Client: The target is an Abi-like protein from Bacteroidales: MTKTATTIDEQIDLLKERGLTIQDEHKAREILLDIGYYRLGFYLFPFEKSFPNLSNRTHDYFPGATFEDAVNLYYFDFDLRLLLLRYLTRIEIAFCTALVYNLSNKYNSNSGYSENS

The starting minibinder is: MFPLFLFFLSIMKKDGKSPKEVAIEPVKILAKFADSEDTEALEEVKKVLSKYEEGVEALEILVKRYS

The two are predicted to dock like this:
């Protein structure tokens, strides 16, 4: 069983041991507290030497990989995802509205009665 | 929770498109289905791209490594 770093200092030490450059360690501590080591892991993964292999992960980073690159990728991805979610929500609402409308009209047609027919 | 950059890496590697070209397409597609103005969607994507130029550069680093 692989031991996981639990404190911010342990997380930073582990990343550096694996070959990641951290240009601003004070800021990195703040970012790790705010975002979380696990969530940032998704954005650190592509900088591993073994990427995209999941079966042979060594967790070592390629030369020149920086913590800041992963963080910048995270912020970009985060805001782009929010933008897409806004449009997805509009589509979901329109779909549900159309579904209810069509089901209501189908049942009214099948009943065969109206006061004016 | 769903990282878009993995999708972008795949498209950039396969089609040779820039990060800016790839990021615009999903927003344009969804805006059309949401019956939204293309110009509005394009401007919003441009704002994200310009705000996060360093994130776009990080993505370009990855593309160069895996191309």
């Amino acid at each position: 069983m692989t031991k996981t770093a639990t404190t911010i200092d342990e997380q930073i030490d582990l990343l550096k041991e694996r070959g990641l450059t951290i240009q601003d360690e004070h800021k990195a501590r703040e970012i790790l507290l705010d975002i979380g080591y696990y969530r940032l892991g998704f954005y650190l993964f592509p900088f591993e030497k073994s990427f995209p292999n999941l079966s042979n992960r060594t967790h070592d980073y390629f030369p020149g990989a920086t913590f800041e690159d992963a963080v910048n990728l995270y912020y970009f991805d985060f805001d782009l995802r929010l933008l897409l979610l806004r449009y997805l929500t509009r589509i979901e609402i329109a779909f549900c509205t159309a579904l209810v409308y069509n089901l209501s009209n189908k049942y009214n047609s099948n009943s065969g009665y109206s006061e004016n027919s | 929770m769903f990282p878009l950059f993995l999708f972008f890496l795949s498209i950039m590697k396969k089609d040779g498109k820039s990060p800016k070209e790839v990021a615009i397409e999903p927003v344009k597609i969804l805006a059309k289905f949401a019956d939204s103005e293309d110009t509005e969607a394009l401007e919003e994507v441009k704002k994200v791209l310009s705000k996060y130029e360093e994130g776009v550069e990080a993505l370009e680093i990855l593309v160069k490594r895996y191309s």

Consultant: Every structure and every effect on binding here is computed rather than measured, reflecting how a structure prediction model rates the interface.

Client: What do V48A and Y52L do together?

Consultant: The candidate is far inferior to the start by the score. In binder helix 3, Val48 rests against target Phe76 and Leu80, while Tyr52 meets target Tyr75 and Phe76 and hydrogen-bonds to Asp79. Lost bulk and a lost hydroxyl may both matter, but no reliable pose emerges.

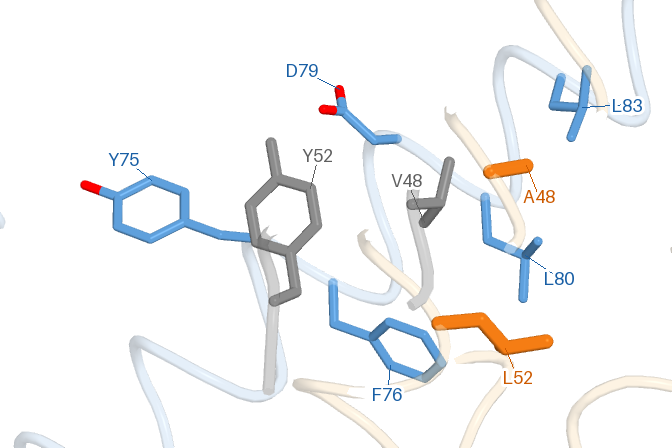
V48A and Y52L overlaid on the earlier pose near target Phe76 and Asp79, with old side chains gray, new ones orange and target residues blue. Throughout, dashed lines are the polar contacts of just the one model drawn; a bond that most other predictions lack is treated as absent in the text.

Client: And L30Y?

Consultant: It is also far inferior by the score. Binder Leu30, in helix 2, nestles among target Leu84, Tyr87, Leu88 and Ile91. Tyrosine may be too large or polar for that greasy patch, though its placement is uncertain.

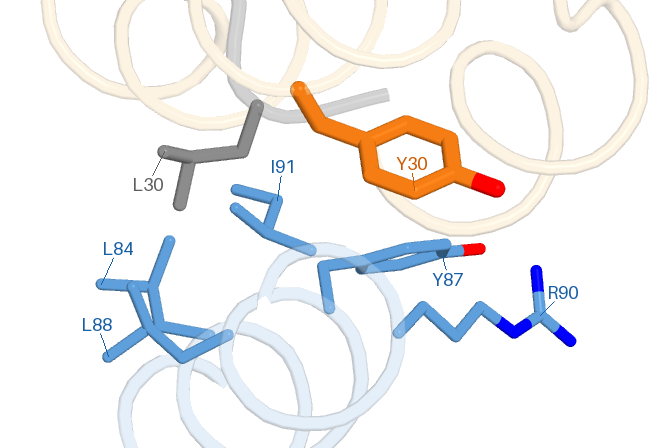
L30Y beside target Leu84, Tyr87, Leu88 and Ile91.

Client: What about F5Y?

Consultant: By the score it is superior, and it becomes the running best. This helix 1 ring keeps its contacts with target Phe42, Tyr43, Pro46 and Leu73, and the backbone still bonds to target Asp77. The added hydroxyl reaches the backbone of Phe42, a hydrogen bond that probably explains the gain.

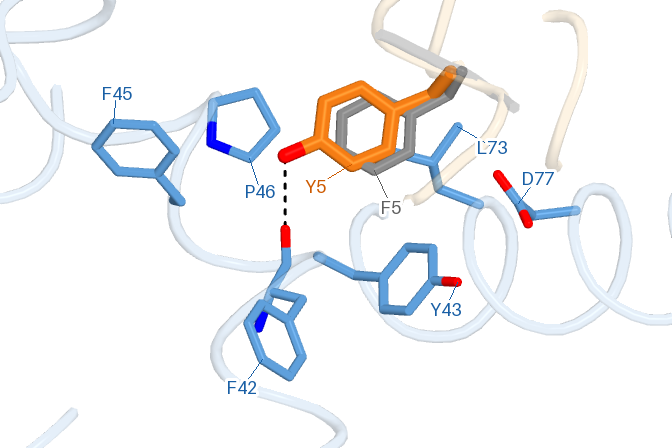
F5Y among target Phe42, Tyr43, Pro46 and Leu73.

Client: How does L4V with L30V fare?

Consultant: It is far inferior to the running best by the score. Binder Leu4 lies against target Asp77, Leu80, Arg81 and Leu84, next to the patch Leu30 covers. Shorter valines may not reach as well, but the complex is too uncertain to tell.

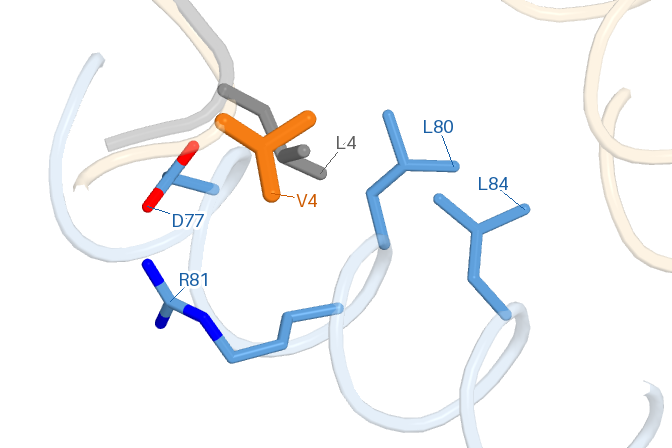
L4V near target Asp77, Leu80, Arg81 and Leu84.

Client: And M1Y plus A31V?

Consultant: The score rates this pair far inferior. Binder Met1, in the opening loop, touches target Arg81, and Ala31 sits against target Tyr87. Larger side chains could crowd either spot, though there is no dependable pose to show it.

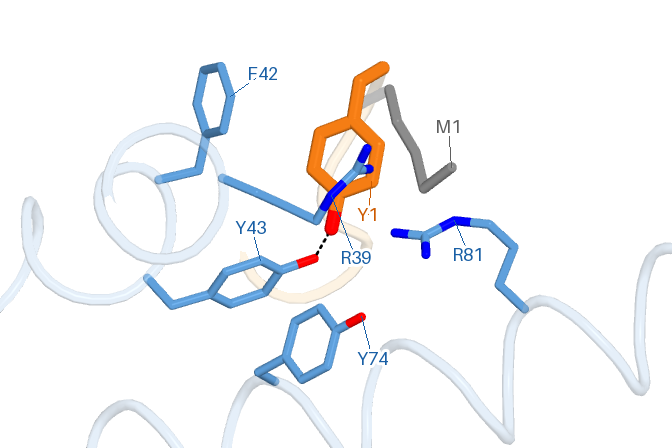
M1Y near target Tyr43 and Arg81.

Client: What happens with L62A and R65Y?

Consultant: That candidate is far inferior by the score. In binder helix 3, Leu62 contacts target Pro46, Phe47 and Phe62, and Arg65 also leans on Phe62. The mutant cannot be placed with confidence, and neither mutation can be singled out.

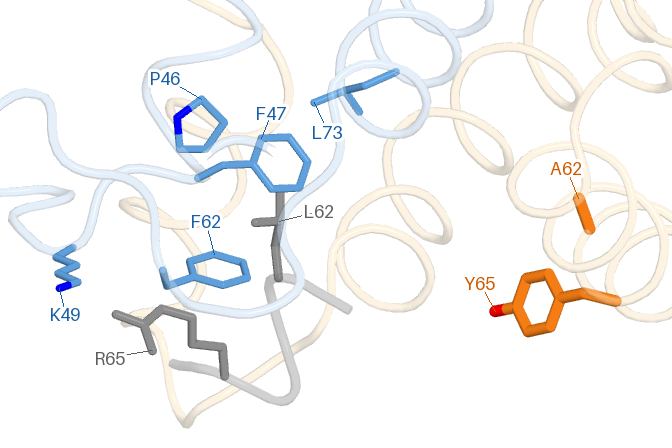
L62A and R65Y overlaid on the earlier pose near target Pro46, Phe47 and Phe62.

Client: How about F2E with L59T?

Consultant: By the score, far inferior. Binder Phe2 bonds through its backbone to target Arg81, and Leu59 covers target Leu73 and Phe76. Small, polar threonine may cover that oily surface poorly, but the new contacts are unresolved.

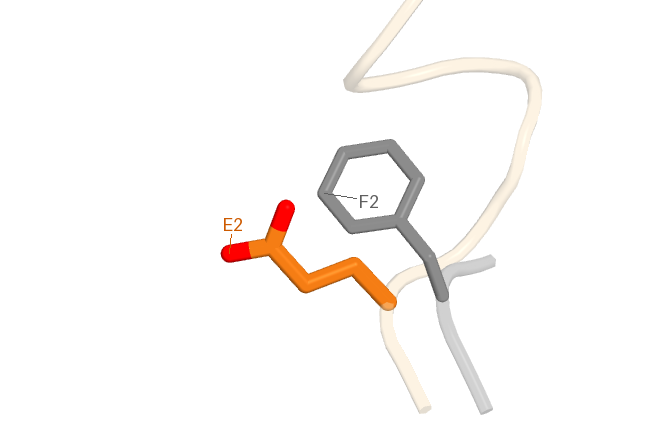
F2E overlaid on the earlier pose, with no target residue close enough to draw.

Client: What does E54R do?

Consultant: It is inferior by the score. Both side chains rest on target Asn72 from helix 3, so reversing the charge finds no new partner here. Elsewhere, binder Leu30 loses target Tyr87 while Pro26 and Val27 gain target Leu84; these shifts offer no clear explanation.

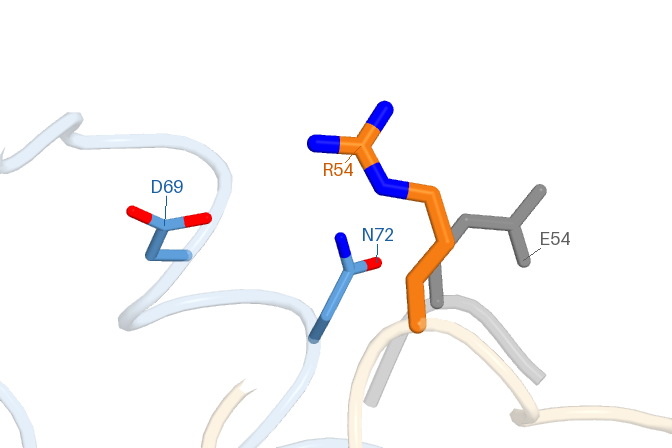
E54R beside target Asp69 and Asn72.

Client: And K64E with Y66N?

Consultant: The pair comes out inferior by the score. Binder position 64 has no lasting target contact either way. Binder Tyr66 hydrogen-bonds to the backbone of target Pro46 and Glu48 and lies against Phe51, whereas asparagine only grazes Phe51, a plausible source of the decline.

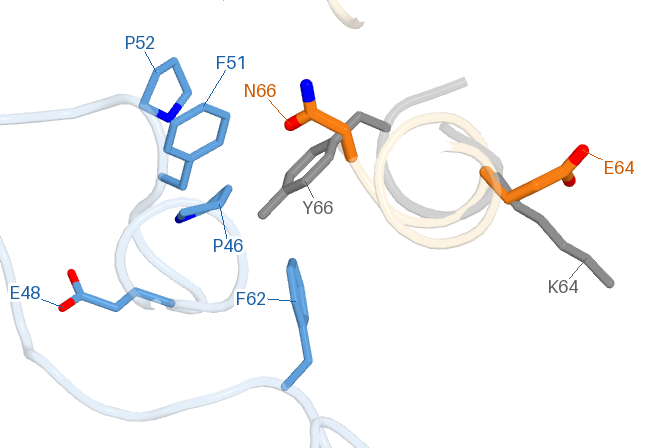
Y66N and K64E with target Pro46, Glu48 and Phe51.

Client: What about M1Y with L30W?

Consultant: This one is far inferior by the score, with no trustworthy pose. Tryptophan may overfill the space binder Leu30 occupies between target Leu84 and Ile91, although replacing Met1 beside target Arg81 could contribute.

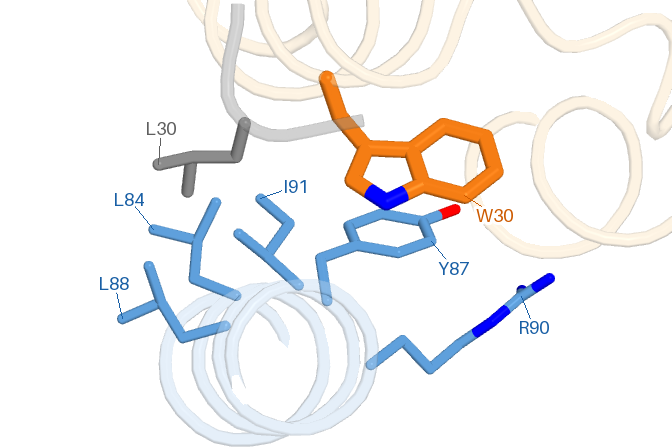
L30W beside target Leu84, Tyr87 and Ile91.

Client: How do F33L and Y52L fare?

Consultant: Together they are far inferior by the score. Binder Leu33 still touches target Ile91. Binder Leu52 keeps target Phe76 and Asp79 as neighbors but loses Tyr75 and the hydrogen bond to Asp79, which suggests the tyrosine matters. Binder Glu44 also loses its bond to target Tyr87.

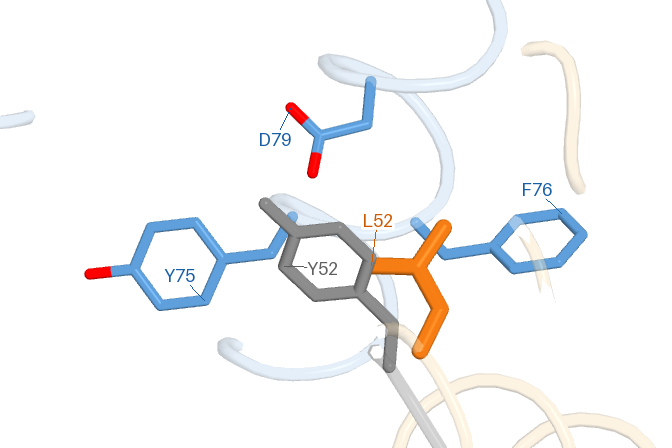
Y52L beside target Tyr75, Phe76 and Asp79.

Client: And L30Y, now that the binder has Tyr5?

Consultant: It remains far inferior by the score. No credible pose replaces leucine's fit against target Leu84, Tyr87, Leu88 and Ile91, so Tyr5 apparently cannot compensate.

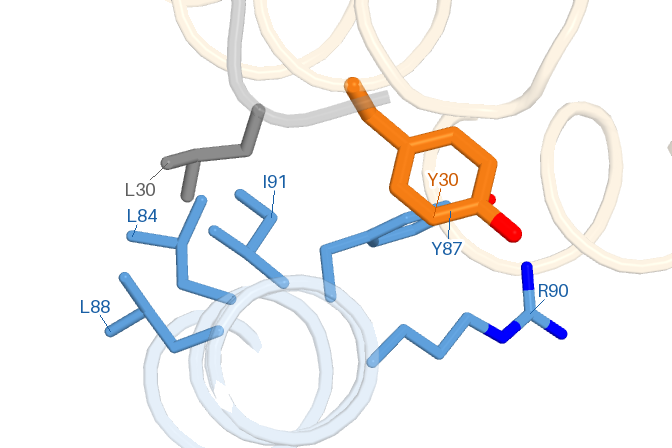
L30Y overlaid on the earlier pose near target Leu84, Tyr87 and Ile91.

Client: What about K51H and R65L?

Consultant: The score marks them far inferior. Binder Lys51 forms a salt bridge with target Asp79, and Arg65 contacts target Phe62. Shorter, mostly neutral histidine would probably give up that bridge, but the new arrangement is uncertain.

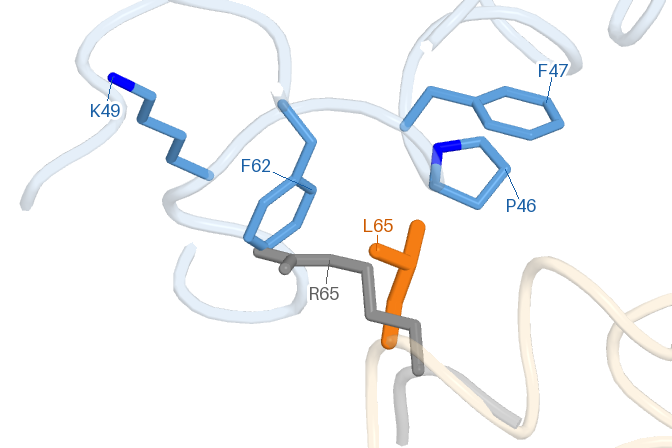
R65L near target Phe47 and Phe62.

Client: And L6F with L62A?

Consultant: This candidate is superior by the score, and both mutations enter the running best. In binder helix 1, Leu6 touches target Phe51, whereas Phe6 meets target Phe45. Binder Ala62 keeps target Pro46 but releases Phe47 and Phe62. New aromatic packing may outweigh the lost bulk, though neither mutation is tested alone.

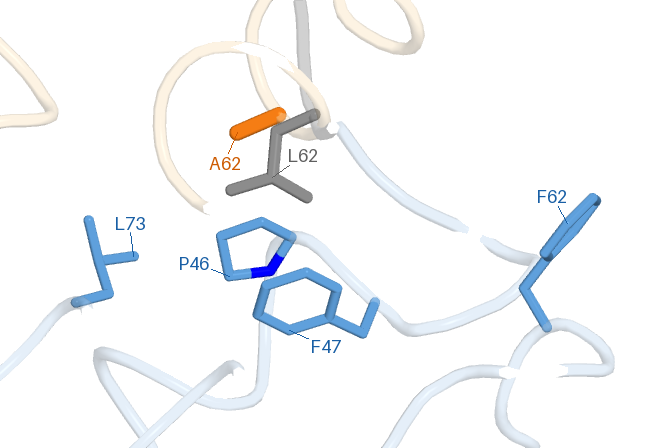
L62A near target Pro46, Phe47 and Phe62.

Client: What does E54R do alongside Y66S?

Consultant: By the score the pair is superior, giving a new running best. Beyond target Asn72, binder Arg54 now contacts Glu68, forms a salt bridge with Asp69 and hydrogen-bonds to Gln23 and Thr66. Binder Ser66 keeps target Phe51 but loses Pro52. Since E54R alone is inferior in the earlier design, this polar network may depend on the accompanying or intervening mutations.

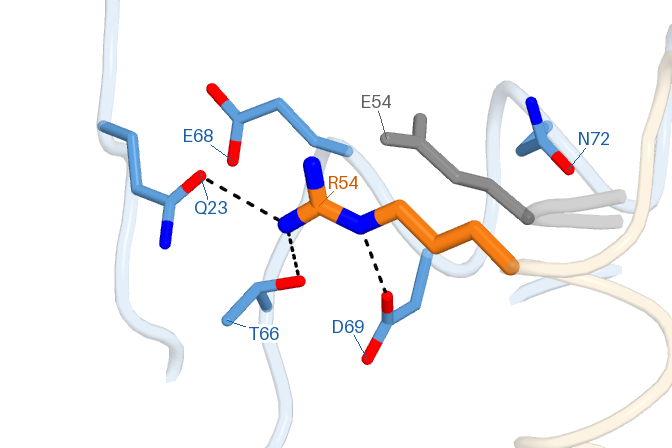
E54R among target Gln23, Thr66, Glu68, Asp69 and Asn72.

Client: How about L4V and E53K?

Consultant: They are inferior by the score. Binder Val4 retains the backbone bond to target Asp77 but no longer reaches Leu80, while binder position 53 only brushes target Asn72 either way. The shortened side chain seems the likelier cause.

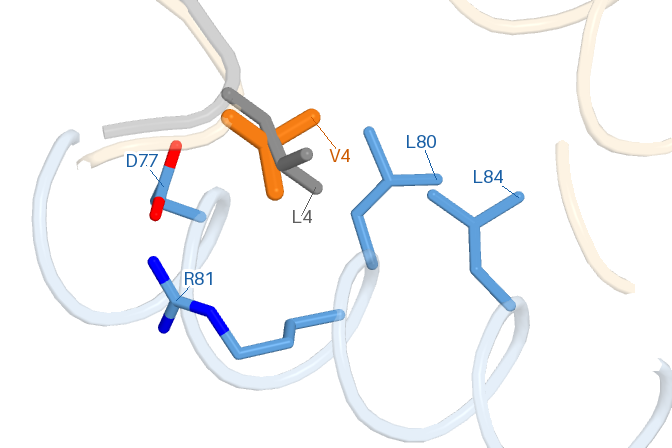
L4V beside target Asp77, Leu80 and Arg81.

Client: And L30Y with V48I?

Consultant: The result is inferior by the score. Binder Tyr30 keeps target Tyr87 and Ile91 but trades Leu84 and Leu88 for Arg90. Binder Ile48 adds target Leu83 to Phe76 and Asp79. Leaving the two target leucines may cost more than the new contacts return.

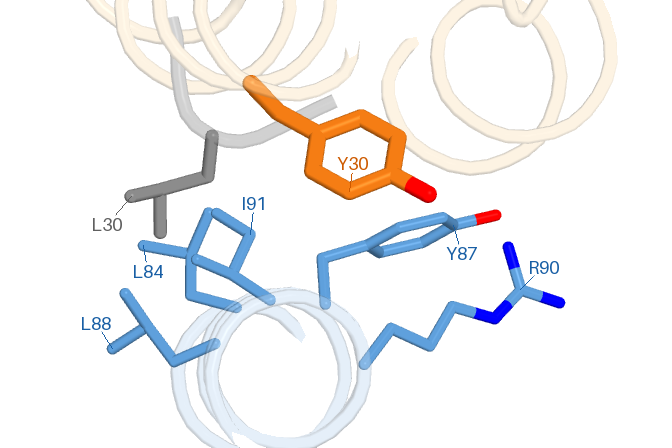
L30Y with target Leu84, Tyr87, Leu88 and Arg90.

Client: Which design is best overall?

Consultant: The one carrying F5Y, L6F, E54R, L62A and Y66S. It is far superior to the start by the score, with a confidently predicted interface: MFPLYFFFLSIMKKDGKSPKEVAIEPVKILAKFADSEDTEALEEVKKVLSKYERGVEALEIAVKRSS

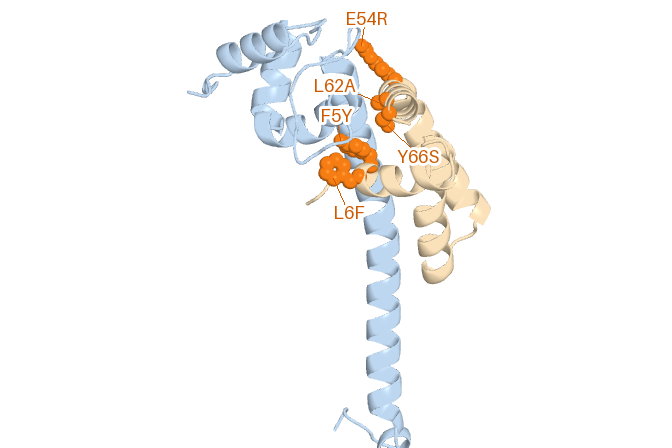
The final complex, with the target pale blue, the binder pale orange and side chains that differ from the start as orange spheres.

Client: What does this target want from a binder?

Consultant: The predictions favor fitted hydrophobic packing supported by polar bonds. Binder position 5 suits tyrosine, which sits among target Tyr43, Pro46 and Leu73 while bonding to the backbone of Phe42. Leucines suit positions 4 and 30, covering the target helix from Leu80 to Ile91. Binder Lys51 and Tyr52 appear worth keeping as partners for target Asp79, as do hydrophobic Val48 and Leu59, though that evidence comes from paired mutations.

The predictions also favor binder Phe6 with Ala62 and, on that background, Arg54 with Ser66, the arginine reaching toward target Asp69. They disfavor candidates that put a large aromatic or valine at 30, shorten Leu4, or remove the side chains that bond to target Asp79.